Nanobody design against a Campylobacterota plasmid stabilization system protein

Target, plasmid stabilization system protein: MVYNIQYDPKALKQLKKLDKSIALLILDGIEEFASNPVLTKIKKLKTPFDGAYRLRICDYRVVFYQEDNLMLISKIAHRKDVYI

Starting nanobody (both chains numbered sequentially): QVKLQESGGGLVQPGGSLRLSCASSVPISRINIMGWYRQAPGKQRELVAGITKRGMTVYADSVKGRFTISRDDAKNTVFLQMNSLTTEDTAVYYCNALAIRGGRVVHYWGQGTQVTVSS

Here is the predicted structure of the unmutated complex.
Amino acid sequence: MVYNIQYDPKALKQLKKLDKSIALLILDGIEEFASNPVLTKIKKLKTPFDGAYRLRICDYRVVFYQEDNLMLISKIAHRKDVYI
Amino acid sequence: QVKLQESGGGLVQPGGSLRLSCASSVPISRINIMGWYRQAPGKQRELVAGITKRGMTVYADSVKGRFTISRDDAKNTVFLQMNSLTTEDTAVYYCNALAIRGGRVVHYWGQGTQVTVSS
Repeated sequence: MVYNIQYDPKALKQLKKLDKSIALLILDGIEEFASNPVLTKIKKLKTPFDGAYRLRICDYRVVFYQEDNLMLISKIAHRKDVYI
Repeated sequence: QVKLQESGGGLVQPGGSLRLSCASSVPISRINIMGWYRQAPGKQRELVAGITKRGMTVYADSVKGRFTISRDDAKNTVFLQMNSLTTEDTAVYYCNALAIRGGRVVHYWGQGTQVTVSS
């Protein structure tokens, strides 16, 4: 695993609201990126979200911060609900 | 294009055990989620267990601690070990492969195997 993954409590709450199979798909996609980062799957975010990235998984978007070998998941939302 | 074949169903007494198998026509290492669903008469099909290609698992609350999903990538097979069965577990059990195709979730289904828990 290239990155250690941590989840913000708000991101965990967002996952709990999703259908179990969709939540599992998102978790798998996060784990896959952490072990084999593919830069075309992410977008670096601008001010005021400096230091954050957006990862695409199907119709969902994962916002995370990355520092050293840590990947902190801060938001998980459907692409229509992501205002960044 | 993904063909799935379940086996291992049957009649079992309450408290008993069964092990279901699902053989895949394609490498399961290429499938995002392999899983088991079940459908009892008059009910909607429900997720029982799922396993990702990296081994992360999810279970329905009603089966946690009694059922275990596992995978054998070399045999292209996914298993469901079912222990401490009750009559409420009686259903047709379906193997499922969840893949992303063209950015969309696609499900592939087996034909189902009957599990009957009865005295």

All structures and binding effects described here were inferred by computation, not observed experimentally.

Candidate 1. K53->R, in CDR2, left predicted binding essentially unchanged. The lysine had only grazed target D28, and the arginine formed a salt bridge with it, but the new pairing brought no clear benefit. The parent sequence kept K53.

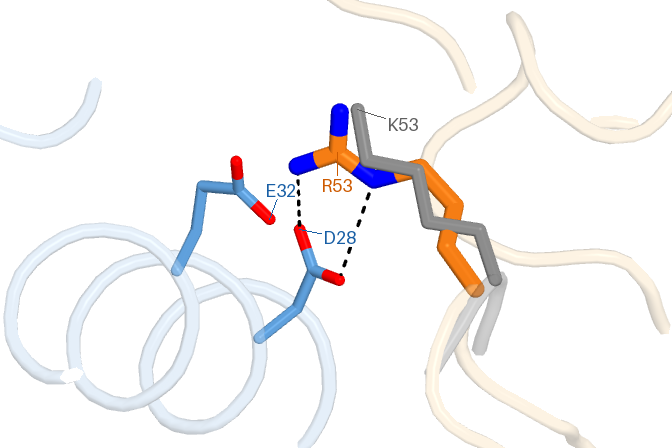
K53->R beside target D28 and E32, with the old side chain gray, the new one orange and target residues blue. In every panel, a dashed line is a polar contact in that particular model; the discussion ignores those that don't recur across predictions.

Candidate 2. R54->K, in CDR2, was predicted to impair binding and was dropped. R54 had lain against the acidic helix residues E31 and E32 of the target, whereas the variant could not be placed reliably. Since lysine preserves the charge, arginine's reach or broad guanidinium group may have mattered.

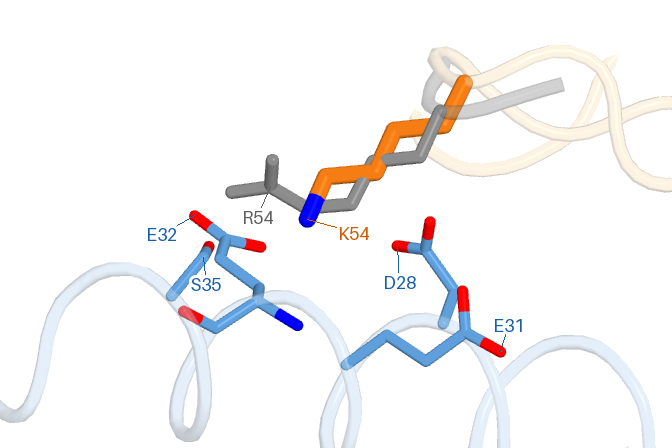
R54->K with target D28, E31, E32 and S35.

Candidate 3. L98->F, in CDR3, was computed to be unfavorable. The leucine had rested against target L25, and with phenylalanine the binding geometry became uncertain. A rigid ring may have fitted this hydrophobic spot poorly, and L98 stayed.

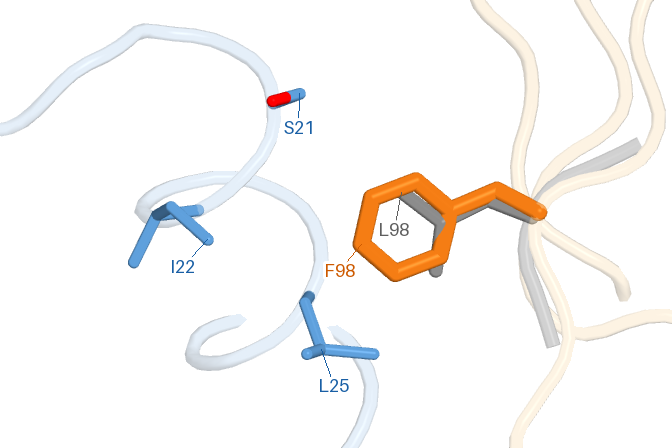
L98->F with target S21, I22 and L25.

Candidate 4. G103->E, in CDR3, was predicted to improve binding. Glycine had scarcely reached target C58, but glutamate formed salt bridges with target R56 and R79. Engaging this basic patch apparently outweighed the loss of contact between binder M56 and target L24. This became the parent sequence.

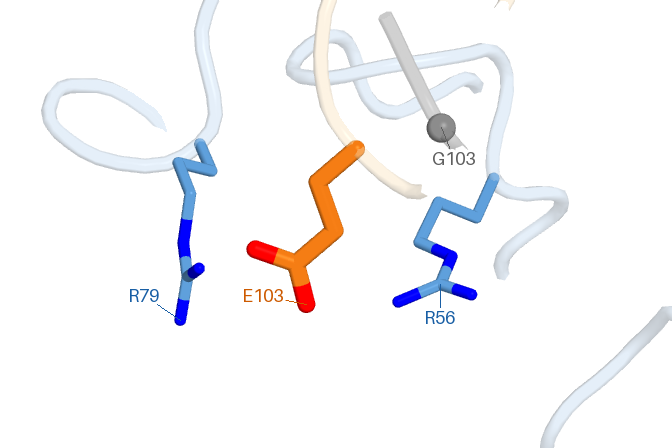
G103->E with target R56 and R79.

Candidate 5. L98->F, now alongside E103, was predicted to destabilize the complex severely and was discarded. A hydrophobic contact with target L25 again gave way to an uncertain placement, so the added glutamate did not rescue the aromatic swap.

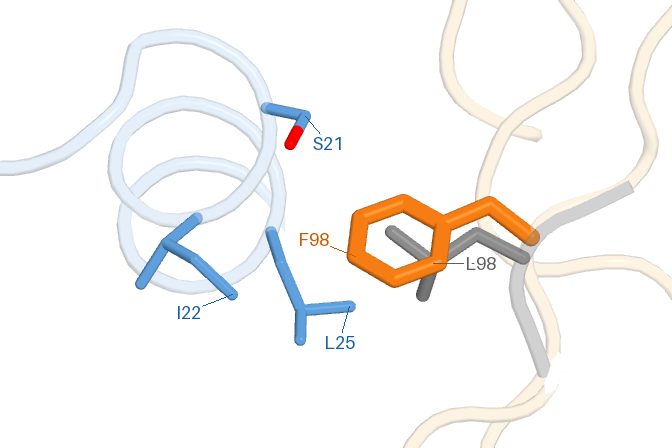
L98->F in the E103 background, with target S21, I22 and L25.

Candidate 6. With I33->V, in CDR1, predicted binding was about the same. The shorter side chain kept target L25 but lost L24, while binder L98 and V105 picked up target S21 and I22, respectively. These changes may have offset each other, and the swap was not adopted.

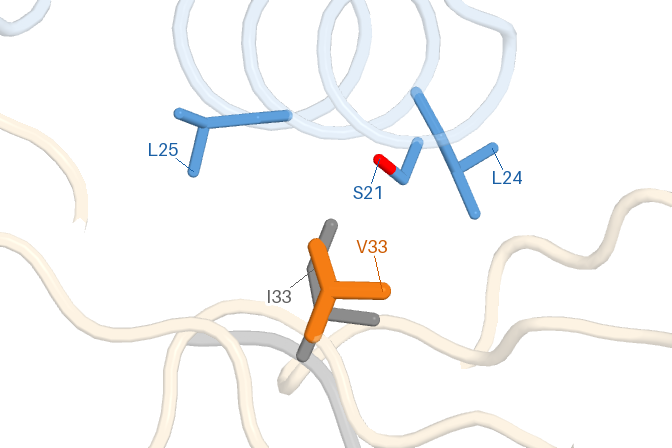
I33->V with target S21, L24 and L25.

Candidate 7. The I100->F variant, altered in CDR3, was expected to be a much weaker binder. Isoleucine had bridged target L25 on the helix and C58 on a loop. The variant had no dependable docking, possibly because the ring suited that space poorly. I100 was retained.

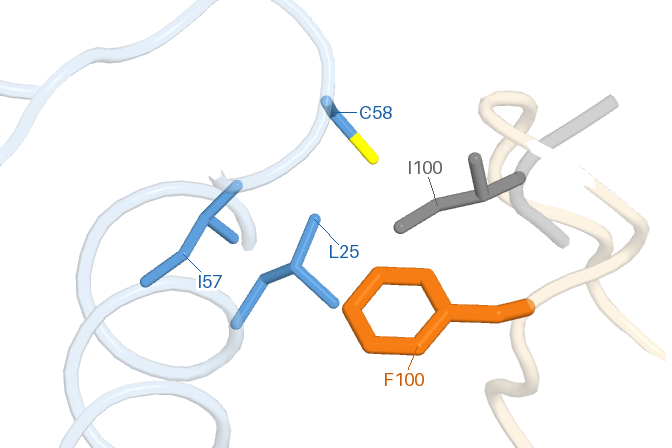
I100->F with target L25, I57 and C58.

Candidate 8. N32->L + M56->G + V58->I, spanning CDR1 and CDR2, sharply reduced predicted binding and was set aside. In the parent sequence, N32 had contacted target L25, M56 had covered target L27, D28 and E31, and V58 had met target K20 and L24. The variant's position was unresolved. Removing the methionine side chain was a plausible cause, but no swap was isolated.

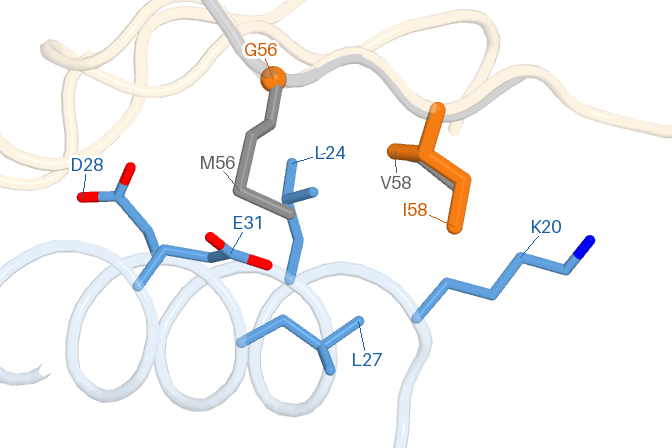
M56->G + V58->I, with the variant laid onto the earlier pose, near target K20, L24, L27, D28 and E31.

Candidate 9. L98->I was predicted to impair binding. Isoleucine lost the contact with target L25 and only brushed S21, while binder K64 came close to the similarly charged target K20. Together with the phenylalanine results, this suggested that leucine's shape mattered beyond its hydrophobicity. L98 remained.

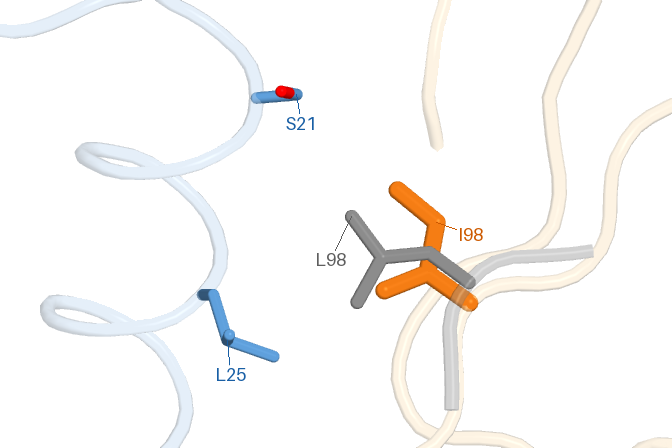
L98->I with target S21 and L25.

Candidate 10. I33->V + I51->M + V105->R, one swap in each CDR, was computed to be roughly neutral. V33 again kept only target L25, and residue 51 stayed marginal to target L24. R105 retained valine's contact with target C58, reached I22 and L25, and formed a salt bridge with D59. Binder L98 also gained target S21. The richer contacts did not explain the flat result, and the parent sequence stood.

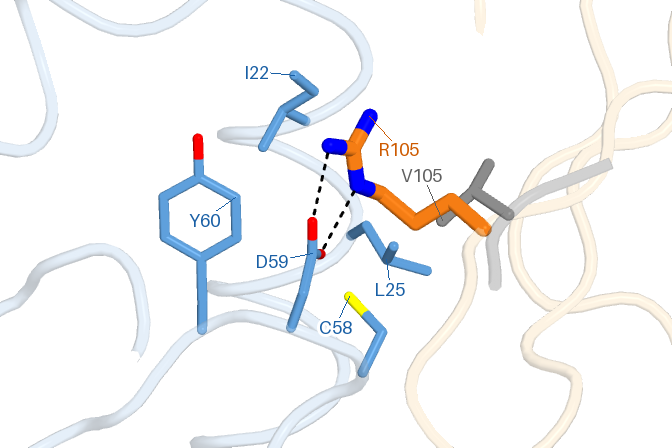
V105->R with target I22, L25, C58, D59 and Y60.

Candidate 11. G50->F, in CDR2, was computed to be strongly unfavorable and was rejected. Like glycine, the ring hardly contacted target L24, and binder V58 lost its contact with target K20. The added bulk may have disturbed neighboring residues, though the contacts explained little of so large an effect.

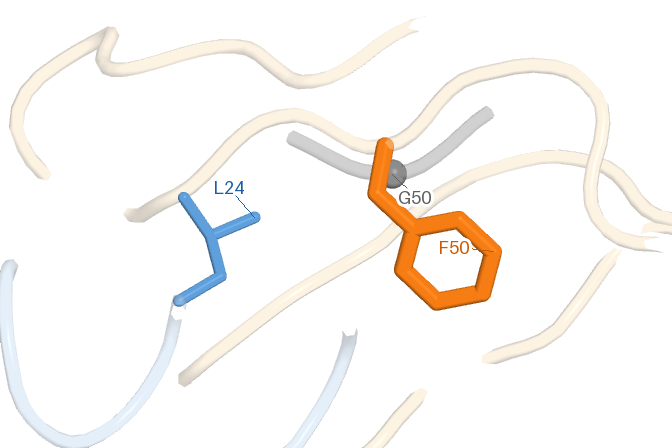
G50->F with target L24.

Candidate 12. Predicted binding was greatly reduced by I33->R, which was not kept. Isoleucine had sat against target L24 and L25, and the arginine variant yielded no trustworthy arrangement. Given that valine was tolerated, this leucine patch probably required a compact, nonpolar partner.

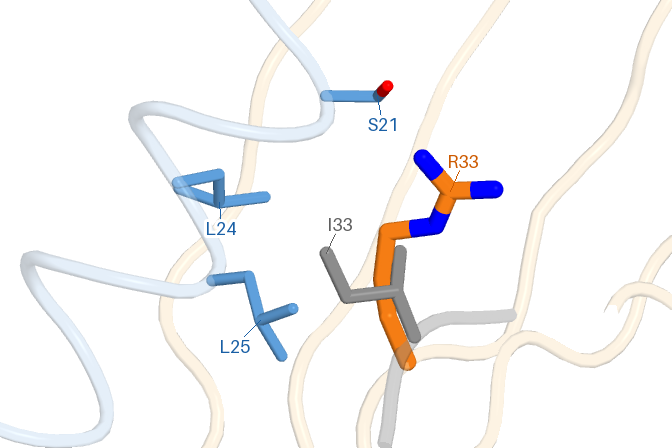
I33->R with target S21, L24 and L25.

Candidate 13. I100->K was predicted to destabilize the complex. The residue left target L25 and C58 for E32, ending up near the positive charge of target K41. Binder N32 traded target L25 for a hydrogen bond to D28, binder T52 lost target L24 and its hydrogen bond to D28, and binder K64 approached target K20. The pose seemed to have shifted without its hydrophobic anchor, so I100 stayed.

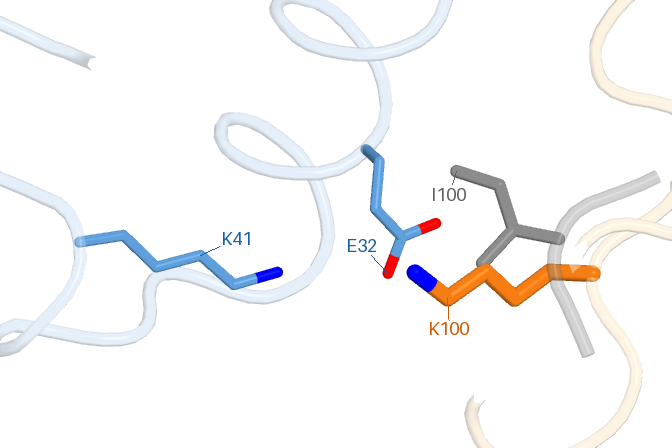
I100->K, with the old binder laid onto the new pose, near target E32 and K41.

Candidate 14. E103->V was expected to give a far weaker binder and was abandoned. Valine could not reproduce the salt bridges to target R56 and R79, and the modelled pose became unreliable. A nonpolar, branched residue was probably a poor match for this charged region.

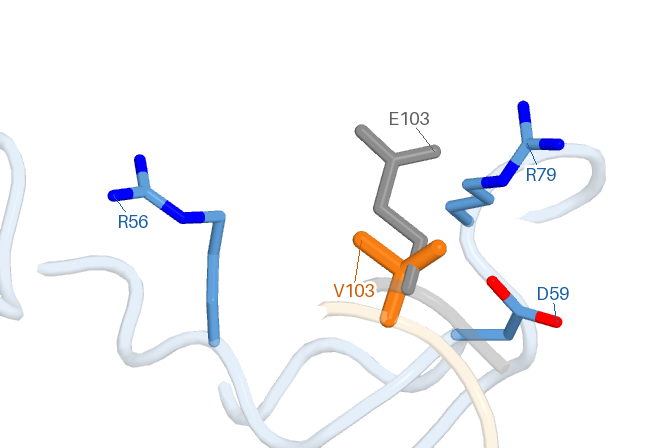
E103->V with target R56, D59 and R79.

Candidate 15. With V58->L, in CDR2, predicted binding was improved. Leucine met the same target residues as valine, K20 and L24, while binder R54 gained a salt bridge to target E32 and binder V105 reached target I22. The longer side chain may have seated the nanobody better along the helix. The swap joined E103 in the parent sequence.

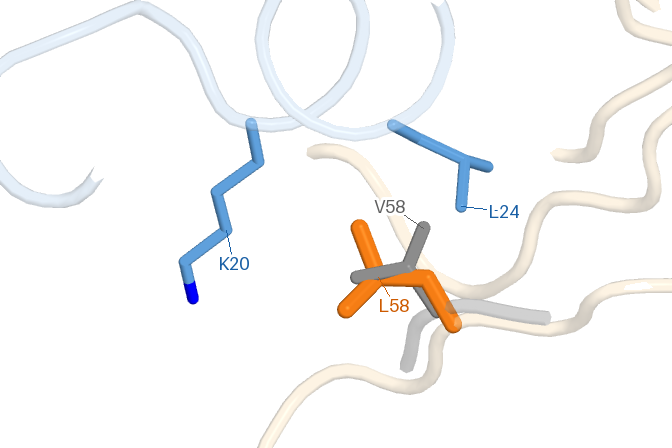
V58->L with target K20 and L24.

Candidate 16. The reversion E103->G was computed to be unfavorable. In this parent sequence, E103 had formed salt bridges with target R61 and R79 and lain against D59, sharing a backbone hydrogen bond with it. Glycine merely skimmed target C58 and D59, and binder R54 and V105 lost target E31 and C58, respectively. This supported a role for the negative charge, and E103 was kept.

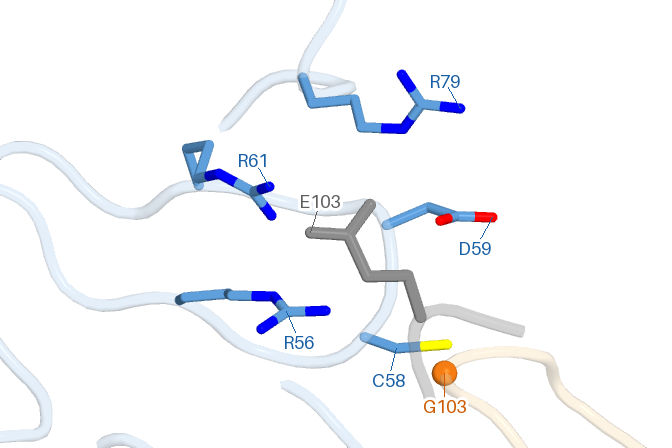
E103->G with target R56, C58, D59, R61 and R79.

Candidate 17. N32->L + I33->V + T57->R, in CDR1 and CDR2, was predicted to stabilize the complex. L32 added target C58 to the existing L25 contact, V33 kept L25 but not L24, and residue 57 remained peripheral to L24. Binder framework residue Y37 gained hydrogen bonds to target D19 and S21. Binder R54 moved its salt bridge from target E32 to D28, losing E31 and a hydrogen bond to S35. Wider hydrophobic coverage may have helped, but no single swap could be credited. All three entered the parent sequence.

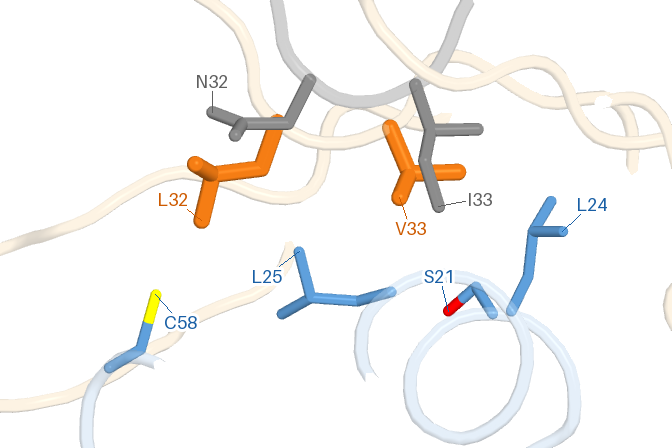
N32->L + I33->V with target S21, L24, L25 and C58.

Candidate 18. T52->D, in CDR2, was predicted to impair binding severely. Threonine had contacted target L24 and hydrogen-bonded to D28, whereas the variant lacked a well-defined pose. Aspartate likely replaced that hydrogen bond with repulsion between like charges. T52 was retained.

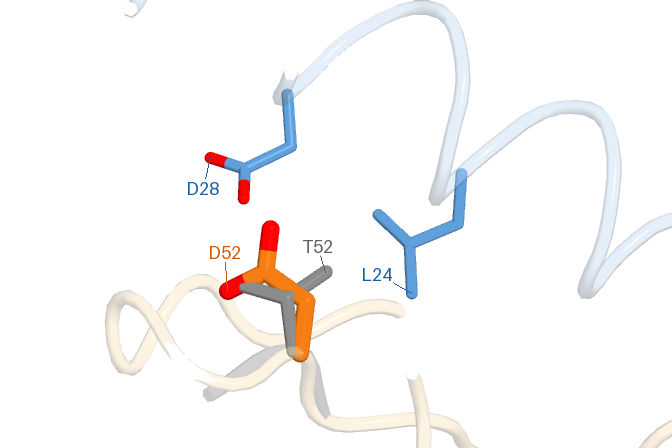
T52->D, with the variant laid onto the earlier pose, near target L24 and D28.

Candidate 19. L58->Y made no appreciable difference to predicted binding. Tyrosine preserved the contact with target L24, while binder L47 gained target S21 and binder V105 lost a backbone hydrogen bond to target D59. The position apparently had room for a ring, but the parent sequence kept leucine.

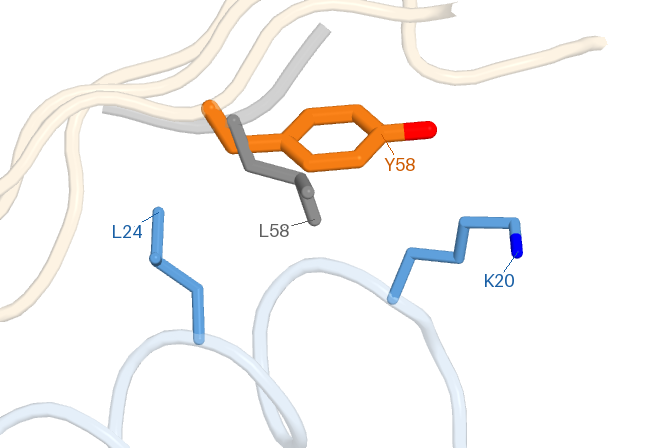
L58->Y with target K20 and L24.

The best design was candidate 17, carrying N32->L + I33->V + T57->R + V58->L + G103->E. It had a confidently modelled interface and was expected to be a much stronger binder than the starting nanobody.

Final sequence: QVKLQESGGGLVQPGGSLRLSCASSVPISRILVMGWYRQAPGKQRELVAGITKRGMRLYADSVKGRFTISRDDAKNTVFLQMNSLTTEDTAVYYCNALAIRGERVVHYWGQGTQVTVSS

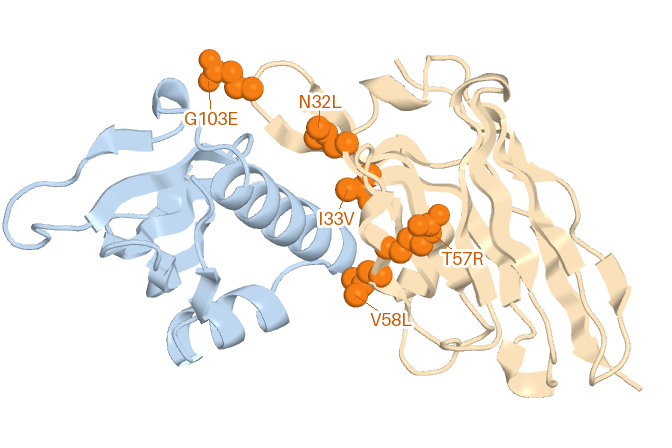
The final complex, with the target pale blue, the binder pale orange and side chains that differ from the start as orange spheres.

The predictions favored aliphatic coverage of the target's L24 and L25 helix face and nearby C58. On the binder, this meant leucine at 98, isoleucine at 100, isoleucine or valine at 33, and leucine or tyrosine at 58, with L32, M56 and V105 also contributing contacts. The target's acidic stretch from D28 to E32 was best met by a hydrogen-bonding threonine at binder position 52 and arginine at 54, while binder Y37 reached target D19 and S21. Glutamate at binder position 103 was preferred to glycine or valine, probably because of the basic patch around target R79, although its salt bridges were not evident in the final model.

The predictions argued against phenylalanine at binder positions 50, 98 and 100, a positive charge at 33 or 100, and a negative charge at 52. Even the conservative swaps R54->K and L98->I were disfavored, and an extra salt bridge did not always improve predicted binding.